# Shaping an antibody Fv against the phosphocarrier protein HPr

Target, HPr from Eubacterium (possibly a single domain): MKSFKHNIKDELGLHARPASVLATEAKKYSSKITVTANDKTVDGASMIGLMTMALKHGQEITINIEGDDEDNAYAGLQALCQESV

Starting Fv, heavy chain (HC) and light chain (LC): VH: EVQLQESGPSLVKPSQTLSLTCSVTGDPDGNLAVSWIRKFPGNKLEYMGYIFYGGYTLYHPSLKSRISITRDTSKNQYYLQLNSVTTEDTATYYCASAMLDVWGAGTTVTVSS VL: DIVLTQSPATLSVTPGDSVSLSCRASQSIKSNLHWYQQKSHESPRLLIKYASTSVSGIPSRFSGSGSGTDFTLSINSVETEDFGMYFCQQAYDVHLTFGGGTKLEIK

Predicted structure:
């Protein structure tokens, strides 16, 4: 299992665009990917789940990754979050 | 505790527009993402669409030409409009939180001439 | 759309029996599979989220398992209040879908 924290950079929070970008990246991996914030945990590959969290700019999220390709997913998701989330 | 309650007509004529209201209580932030679901005779459930924080909507493709989901933040109400109804739209209609963990009681709508 | 196929359509049991209900997805949804119970004249009630995560207030006799395409809801020692409809649902895709349901009825 691998895990990292990220602070939402988008001024509007985790709205449709960054949620779609994150979910699309998460779908590339077979690993179970979850996002935790505000005592809620959702499937990181689900744009719908991500959007229901109503996350705001500057808010910290935890990305949890577990599976056979977790090293690849960790690297890819961390880079994506730094670039686009 | 979030609570949802549907209201609207129980009978609508073919070719008319079905309009339903979902009233929400217990959502102090006013940011609840809401979905509309319907259950047909025969126990088949169909997800119709959602509306999220900020007004973003997603609709089931089969309904996209006929459906509109909107909200009034001042009243904490959400609205479903379904245009050009037929008897195939006869169902029990539910509003729910978008992750479907809290559901309204449902309202049965019959489309009949 | 992701198709969820539930089987059997109807399951007749005696209270005290243990049962398993199946849900099969047309493509991998990882663990994004949720189970609901709906009794007559009631709204659906969430039983299990994310394939196997328990929900507060739901009796421990309900459990879920599976990932990818094959999922199971298990009920240990069915009680009389458990009879009704059971649905699986996925939110992996933006177009949510439900299974056709399994009716659990008294034998």
């Amino acid at each position: 299992m691998k895990s990292f924290k990220h602070n939402i950079k988008d001024e509007l929070g985790l709205h449709a665009r960054p949620a779609s970008v994150l979910a699309t990246e998460a779908k590339k991996y077979s690993s179970k990917i979850t996002v935790t914030a505000n005592d809620k945990t959702v499937d990181g590959a689900s744009m719908i789940g991500l959007m229901t969290m109503a996350l705001k700019h500057g808010q910290e999220i935890t990305i949890n990754i577990e599976g056979d390709d977790e090293d690849n997913a960790y690297a890819g998701l961390q880079a994506l979050c730094q670039e686009s989330v | 505790e979030v609570q949802l309650q549907e209201s609207g007509p129980s009978l609508v004529k073919p070719s008319q527009t079905l309009s339903l209201t979902c009233s929400v209580t217990g959502d102090p932030d006013g940011n609840l993402a809401v979905s509309w679901i319907r259950k047909f005779p025969g126990n088949k459930l169909e997800y119709m669409g959602y509306i999220f924080y900020g007004g973003y909507t997603l609709y089931h493709p089969s309904l996209k030409s006929r459906i509109s989901i909107t909200r009034d933040t001042s009243k904490n109400q959400y609205y479903l409009q379904l245009n050009s109804v037929t008897t195939e739209d006869t169902a029990t209609y539910y509003c729910a939180s978008a992750m479907l963990d809290v559901w309204g009681a449902g309202t049965t709508v019959t489309v009949s001439s | 759309d992701i198709v969820l196929t539930q089987s059997p359509a109807t399951l007749s049991v005696t209270p005290g029996d243990s049962v398993s209900l199946s849900c099969r997805a047309s493509q991998s949804i990882k663990s994004n599979l949720h189970w609901y119970q709906q009794k007559s004249h009631e709204s659906p009630r969430l039983l299990i989220k994310y394939a196997s995560t328990s929900v507060s207030g739901i009796p421990s006799r309900f459990s879920g398992s599976g990932s990818g395409t094959d999922f199971t809801l298990s009920i240990n020692s069915v009680e009389t209040e458990d009879f009704g409809m059971y649905f699986c649902q996925q939110a992996y895709d933006v177009h949510l879908t439900f299974g056709g349901g399994t009716k659990l009825e008294i034998k």

Numbering is sequential along each chain, and residues without an HC or LC label belong to HPr. All structures and binding outcomes here were computed rather than measured.

The site included a largely nonpolar helical patch. HC Tyr50 and HC Phe52 met Ile48, with the latter also reaching Met51. HC Tyr56 covered Ala16, Met47 and Met51, HC Met99 lay against Gly49 and Thr52, and LC Val94 touched Met47 and Ile48.

The rest was more polar. LC Lys30 hydrogen-bonded to the backbone of Ala26, Tyr29 and Ser31, and LC Asn32 to Asp43, which LC Tyr50 also touched. The backbones of LC Ala91 and LC Tyr92 bonded to Ser46 and Lys27, respectively. Each round altered the parent, meaning the best design so far.

## Round 1: LC Y92W

As far as predicted binding went, LC Y92W was strongly detrimental. Besides its backbone hydrogen bond, LC Tyr92 in CDR-L3 had rested against Lys27 and Ala45. With tryptophan, the complex could not be modelled reliably, perhaps because the larger ring did not fit there.

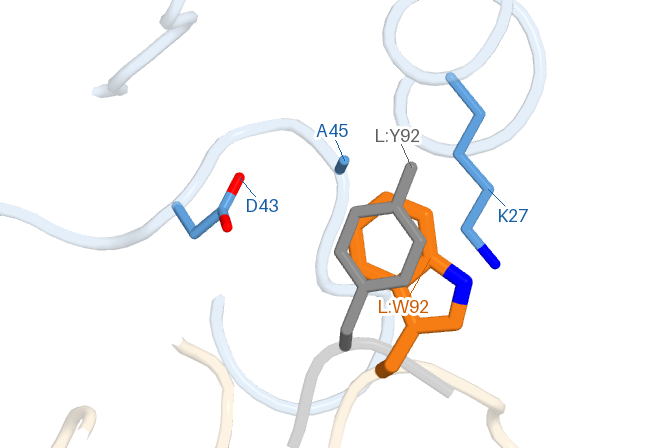
LC Y92W near Lys27, Asp43 and Ala45, with the old side chain gray, the new one orange and target residues blue. These views use one predicted model apiece and draw its polar contacts as dashes; the text goes by what most predictions agree on, which may be fewer bonds.

## Round 2: LC V94A and LC L96H

As a result of LC V94A and LC L96H, predicted affinity fell sharply. In the parent, LC Val94 met Met47 and Ile48, while LC Leu96 grazed Ile48. The variant had no dependable placement. Trimming one nonpolar side chain and making the other polar could each have hurt.

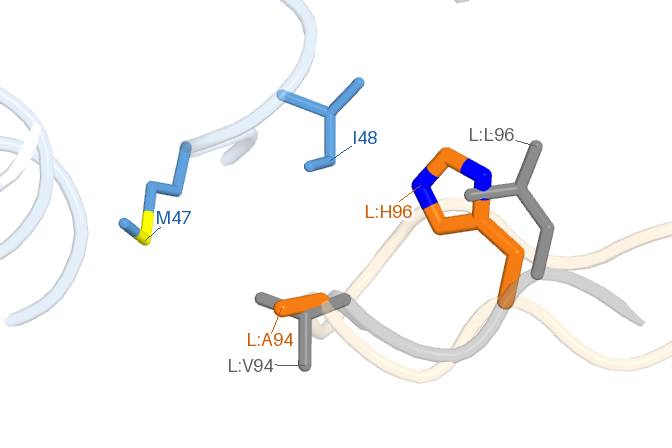
LC V94A and LC L96H beside Met47 and Ile48.

## Round 3: HC Y50L

The HC Y50L variant's predicted engagement with HPr remained about steady. Leucine kept this CDR-H2 position's contact with Ile48, and HC Leu58 and LC Leu96 also closed against that residue. An aromatic ring therefore seemed dispensable here. With no clear gain, the parent was kept.

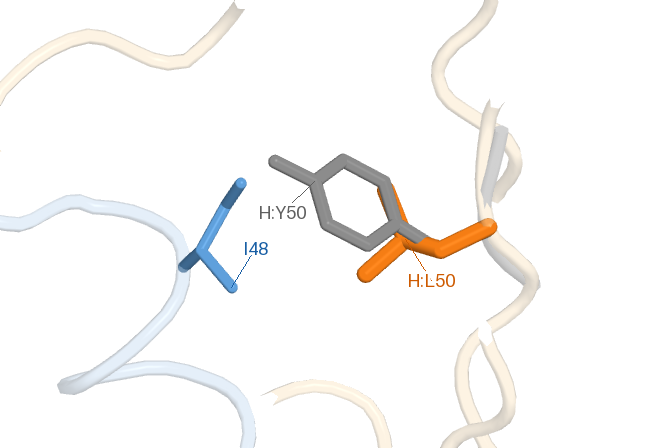
HC Y50L beside Ile48.

## Round 4: LC L96F

LC L96F was predicted to be affinity-lowering. Phenylalanine pressed against Ile48, which leucine had only skimmed, so the contacts did not explain the loss. More contact need not mean a better fit.

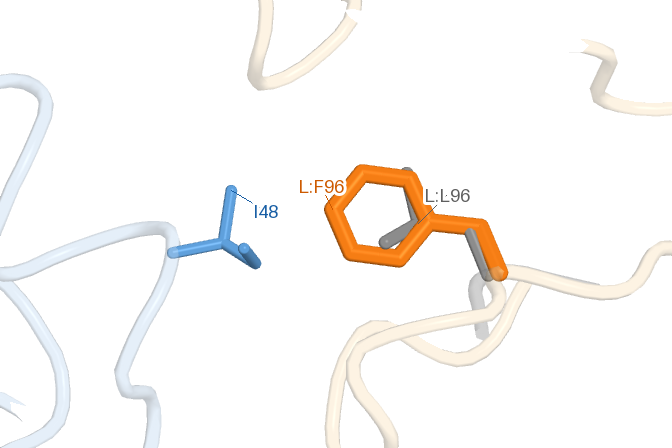
LC L96F beside Ile48.

## Round 5: HC Y50R

If tested, HC Y50R would be expected to come out far behind the parent. Tyrosine's contact with Ile48 gave way to an uncertain complex. Since leucine had been tolerated, the likely problem was the cost of burying a charge against a hydrocarbon side chain.

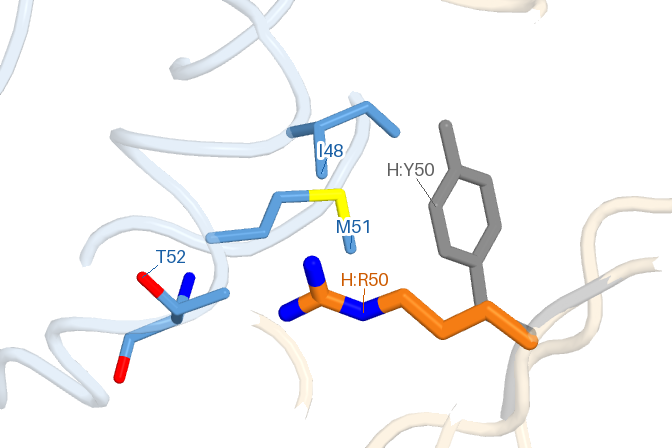
HC Y50R laid onto the parent's pose, near Ile48, Met51 and Thr52.

## Round 6: HC F52P

The computed effect of HC F52P was highly unfavorable for binding. Phenylalanine had spanned Ile48 and Met51, whereas proline yielded no trustworthy arrangement. Proline restricts the backbone and lacks an amide hydrogen, so it may have distorted CDR-H2.

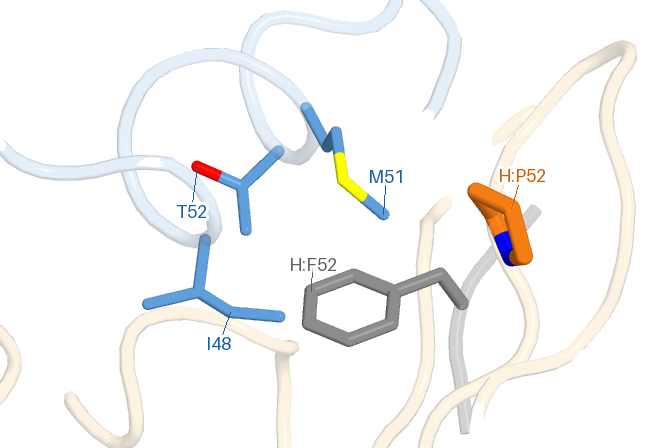
HC F52P near Ile48, Met51 and Thr52.

## Round 7: HC F52V

For predicted binding, HC F52V was beneficial. Valine kept Met51 but gave up Ile48, which gained contacts with HC Ala98 and LC Leu96. The smaller side chain may have let Ile48 settle between the chains without proline's backbone constraints. This variant became the parent.

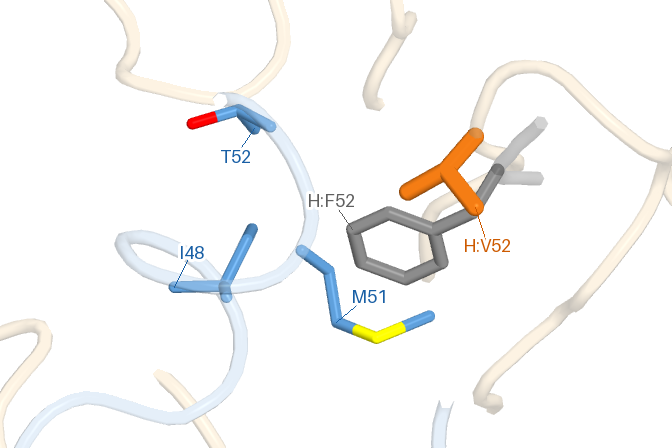
HC F52V near Ile48, Met51 and Thr52.

## Round 8: HC Y56W and LC Y92M

With HC Y56W and LC Y92M, modelled affinity dropped steeply. The tyrosines had served separate areas: HC Tyr56 at Ala16, Met47 and Met51, and LC Tyr92 at Lys27 and Ala45. No reliable complex emerged, and neither substitution could be blamed individually.

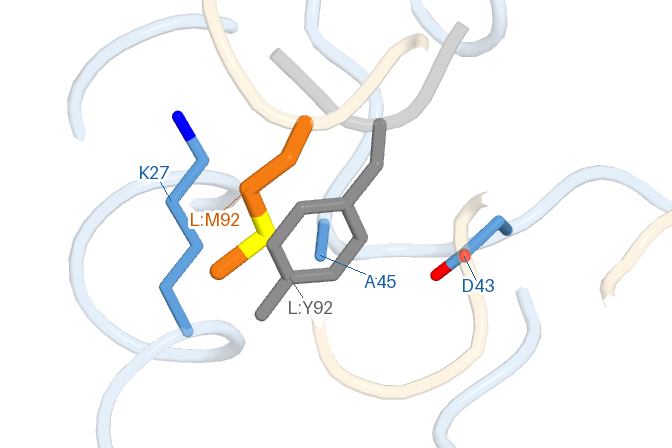
LC Y92M near Lys27, Asp43 and Ala45.

## Round 9: LC Y92P

The LC Y92P variant's predicted engagement faded severely. Its position on HPr became uncertain. Proline removed the ring that lay against Lys27 and Ala45, and may also have bent the backbone that bonded to Lys27.

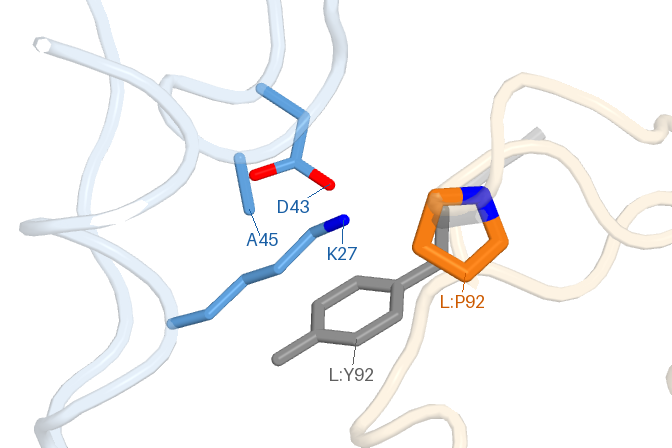
LC Y92P near Lys27, Asp43 and Ala45.

## Round 10: LC Y92V and LC L96F

LC Y92V with LC L96F was computed to be strongly affinity-lowering. The parent's contacts at Lys27, Ala45 and Ile48 had no dependable counterpart in the variant. LC L96F had already fared worse on an earlier parent, so valine's share was unclear. Still, every variant lacking LC Tyr92 had fared badly, suggesting a need for its particular shape.

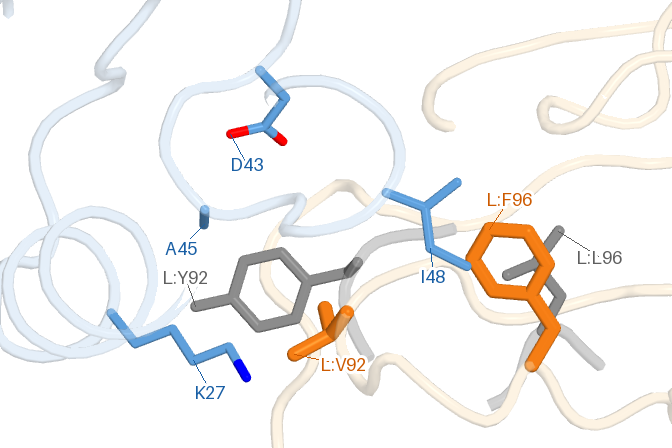
LC Y92V and LC L96F with Lys27, Asp43, Ala45 and Ile48.

## Round 11: LC V94F

LC V94F was expected to trail the parent by a wide margin. Both valine and phenylalanine touched Met47, so the contacts offered no explanation. The ring may have been too bulky for this part of CDR-L3.

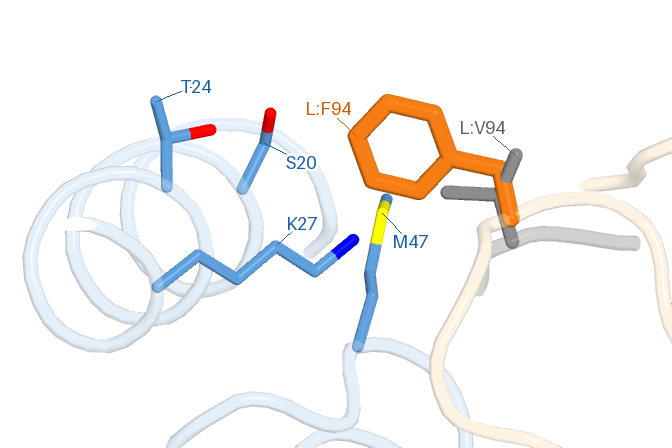
LC V94F with Ser20, Thr24, Lys27 and Met47.

## Round 12: HC M99N and LC A91D

The predicted effect of HC M99N with LC A91D was very unfavorable. HC Met99 had covered Ile48, Gly49 and Thr52, and the LC Ala91 backbone had bonded to Ser46. The variant could not be placed with confidence. Either short polar side chain might have been poorly accommodated, but the pairing left that unresolved.

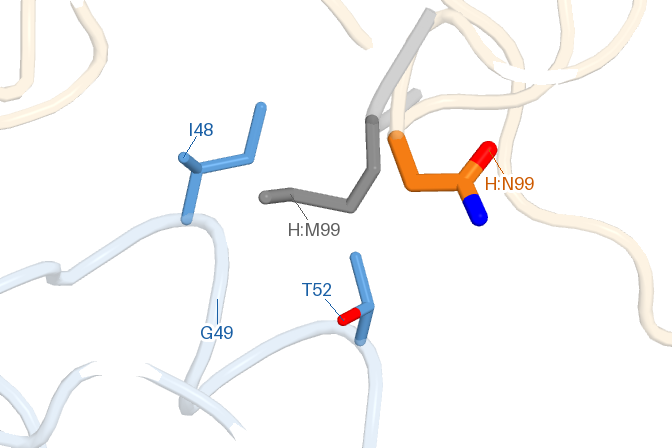
HC M99N laid onto the parent's pose, near Ile48, Gly49 and Thr52.

## Round 13: LC A91E

As far as modelled binding went, LC A91E was beneficial. Glutamate kept the backbone bond to Ser46, added a side-chain hydrogen bond to it, and lay against Ser46 and Ile48. Its length plausibly let the carboxylate reach a polar partner while its methylenes provided packing. The substitution was carried forward.

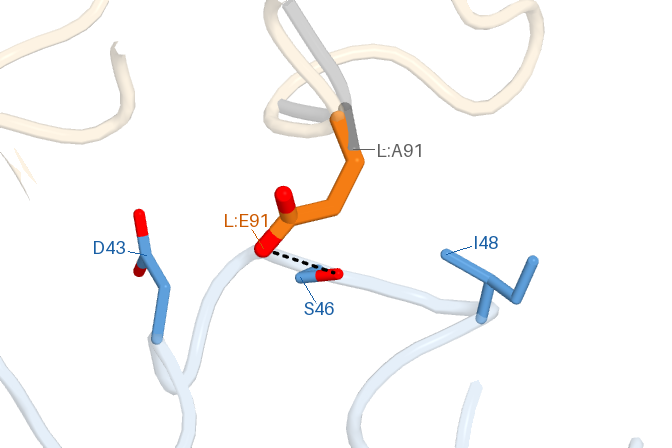
LC A91E near Asp43, Ser46 and Ile48.

## Round 14: HC V52F and HC A98W

As a result of HC V52F and HC A98W, computed affinity decreased greatly. HC Val52 had touched Met51 and HC Ala98 had touched Ile48, but with both enlarged no reliable pose remained. Crowding was a plausible cause. The starting design had accommodated HC Phe52, which cast suspicion on tryptophan without isolating it.

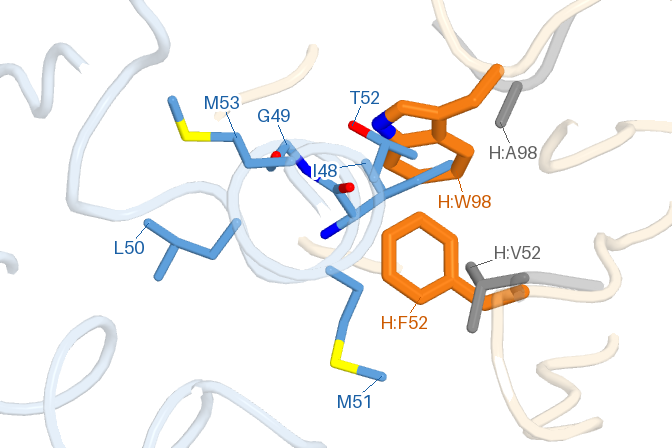
HC V52F and HC A98W laid onto the parent's pose, beside Ile48 through Met53.

## Round 15: HC S35Q

The HC S35Q variant's predicted engagement weakened greatly. Serine and glutamine at this CDR-H1 position both only brushed Ile48, leaving the loss unexplained by contacts. The longer side chain may have disturbed the antibody's own packing.

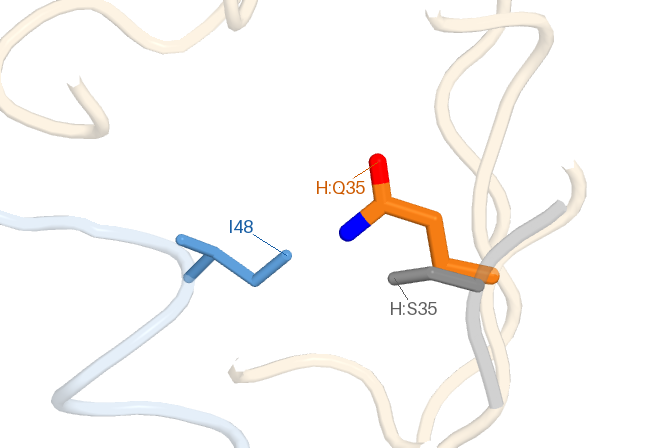
HC S35Q near Ile48.

## Round 16: HC M99L and LC N32L

HC M99L with LC N32L was predicted to be affinity-enhancing. In CDR-H3, HC Leu99 kept Ile48 and Gly49 and reached Thr52, which methionine no longer touched in this parent. In CDR-L1, LC Leu32 traded asparagine's hydrogen bond to Asp43 for packing against Asp43, Ala45 and Ser46.

Elsewhere, LC Lys30 lost contact with Ser30, LC Tyr92 left Ala45, and LC Glu91 lost its backbone bond to Ser46. Broader nonpolar packing apparently outweighed these losses, although neither leucine could be credited alone. Both entered the new parent.

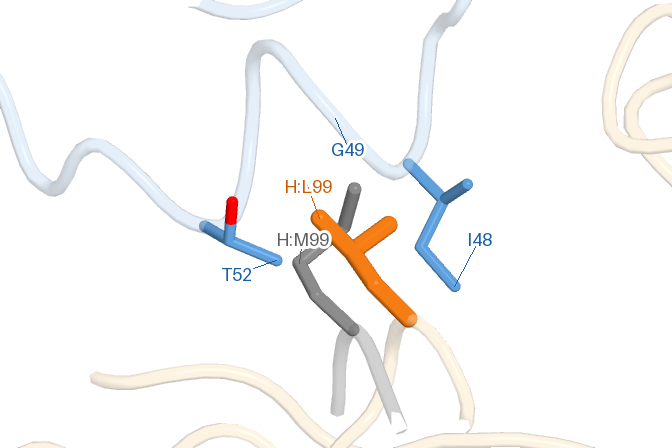
HC M99L near Ile48, Gly49 and Thr52.

## Round 17: HC L99N

If tested, HC L99N would be expected to fall behind the parent. Asparagine lost Ile48 and Gly49 and only grazed Thr52, while LC Leu96 also left Ile48. A new hydrogen bond from LC Tyr50 to the Asp43 backbone did not compensate. This helical surface appeared to prefer nonpolar cover, so leucine stayed.

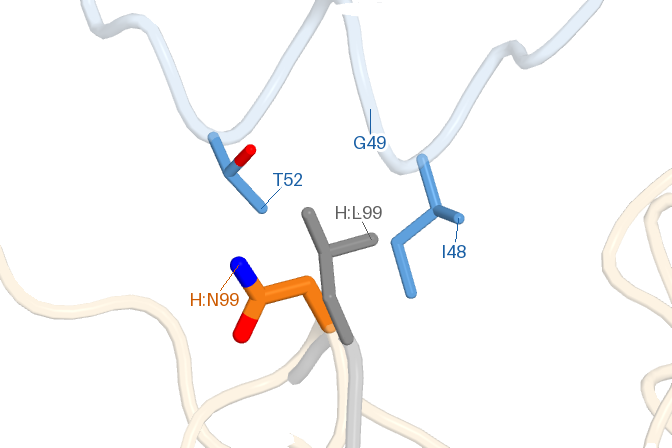
HC L99N near Ile48, Gly49 and Thr52.

## What the target favors

The best design came from round 16 and carried HC F52V, HC M99L, LC N32L and LC A91E. Its interface was modelled with confidence, and its predicted binding was far better than the start's.

Final sequence: VH: EVQLQESGPSLVKPSQTLSLTCSVTGDPDGNLAVSWIRKFPGNKLEYMGYIVYGGYTLYHPSLKSRISITRDTSKNQYYLQLNSVTTEDTATYYCASALLDVWGAGTTVTVSS VL: DIVLTQSPATLSVTPGDSVSLSCRASQSIKSLLHWYQQKSHESPRLLIKYASTSVSGIPSRFSGSGSGTDFTLSINSVETEDFGMYFCQQEYDVHLTFGGGTKLEIK

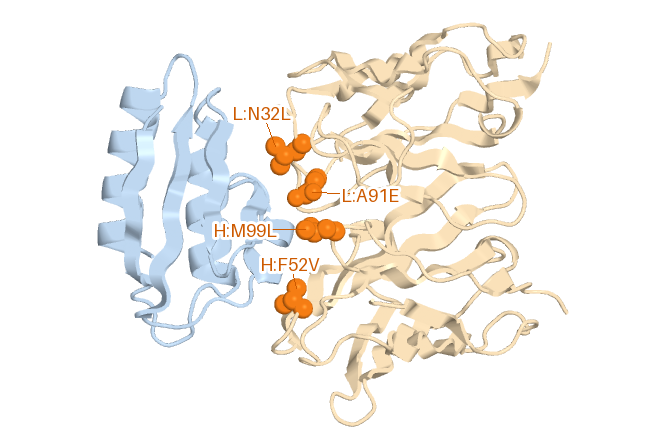
The final complex, with HPr pale blue, the Fv pale orange and side chains that differ from the start as orange spheres.

The predictions favored nonpolar side chains of modest size around Ile48 and its helix: valine at HC 52 and LC 94, leucine at HC 99 and LC 96, and alanine at HC 98. HC 50 accepted tyrosine or leucine, and HC Tyr56 remained over Ala16, Met47 and Met51.

On the polar side, they favored glutamate at LC 91 for Ser46 and tyrosine at LC 92 for Lys27. LC Lys30 kept its bonds to the target backbone, though it was never varied. Leucine at LC 32 covered Asp43, Ala45 and Ser46, with support only from a paired substitution.

The predictions argued against replacing LC Tyr92, and against arginine at HC 50, proline at HC 52, asparagine at HC 99, glutamine at HC 35 and phenylalanine at LC 94 or LC 96. Overall, they favored close nonpolar packing without excess bulk, with charged groups placed where the target offered a hydrogen-bonding partner.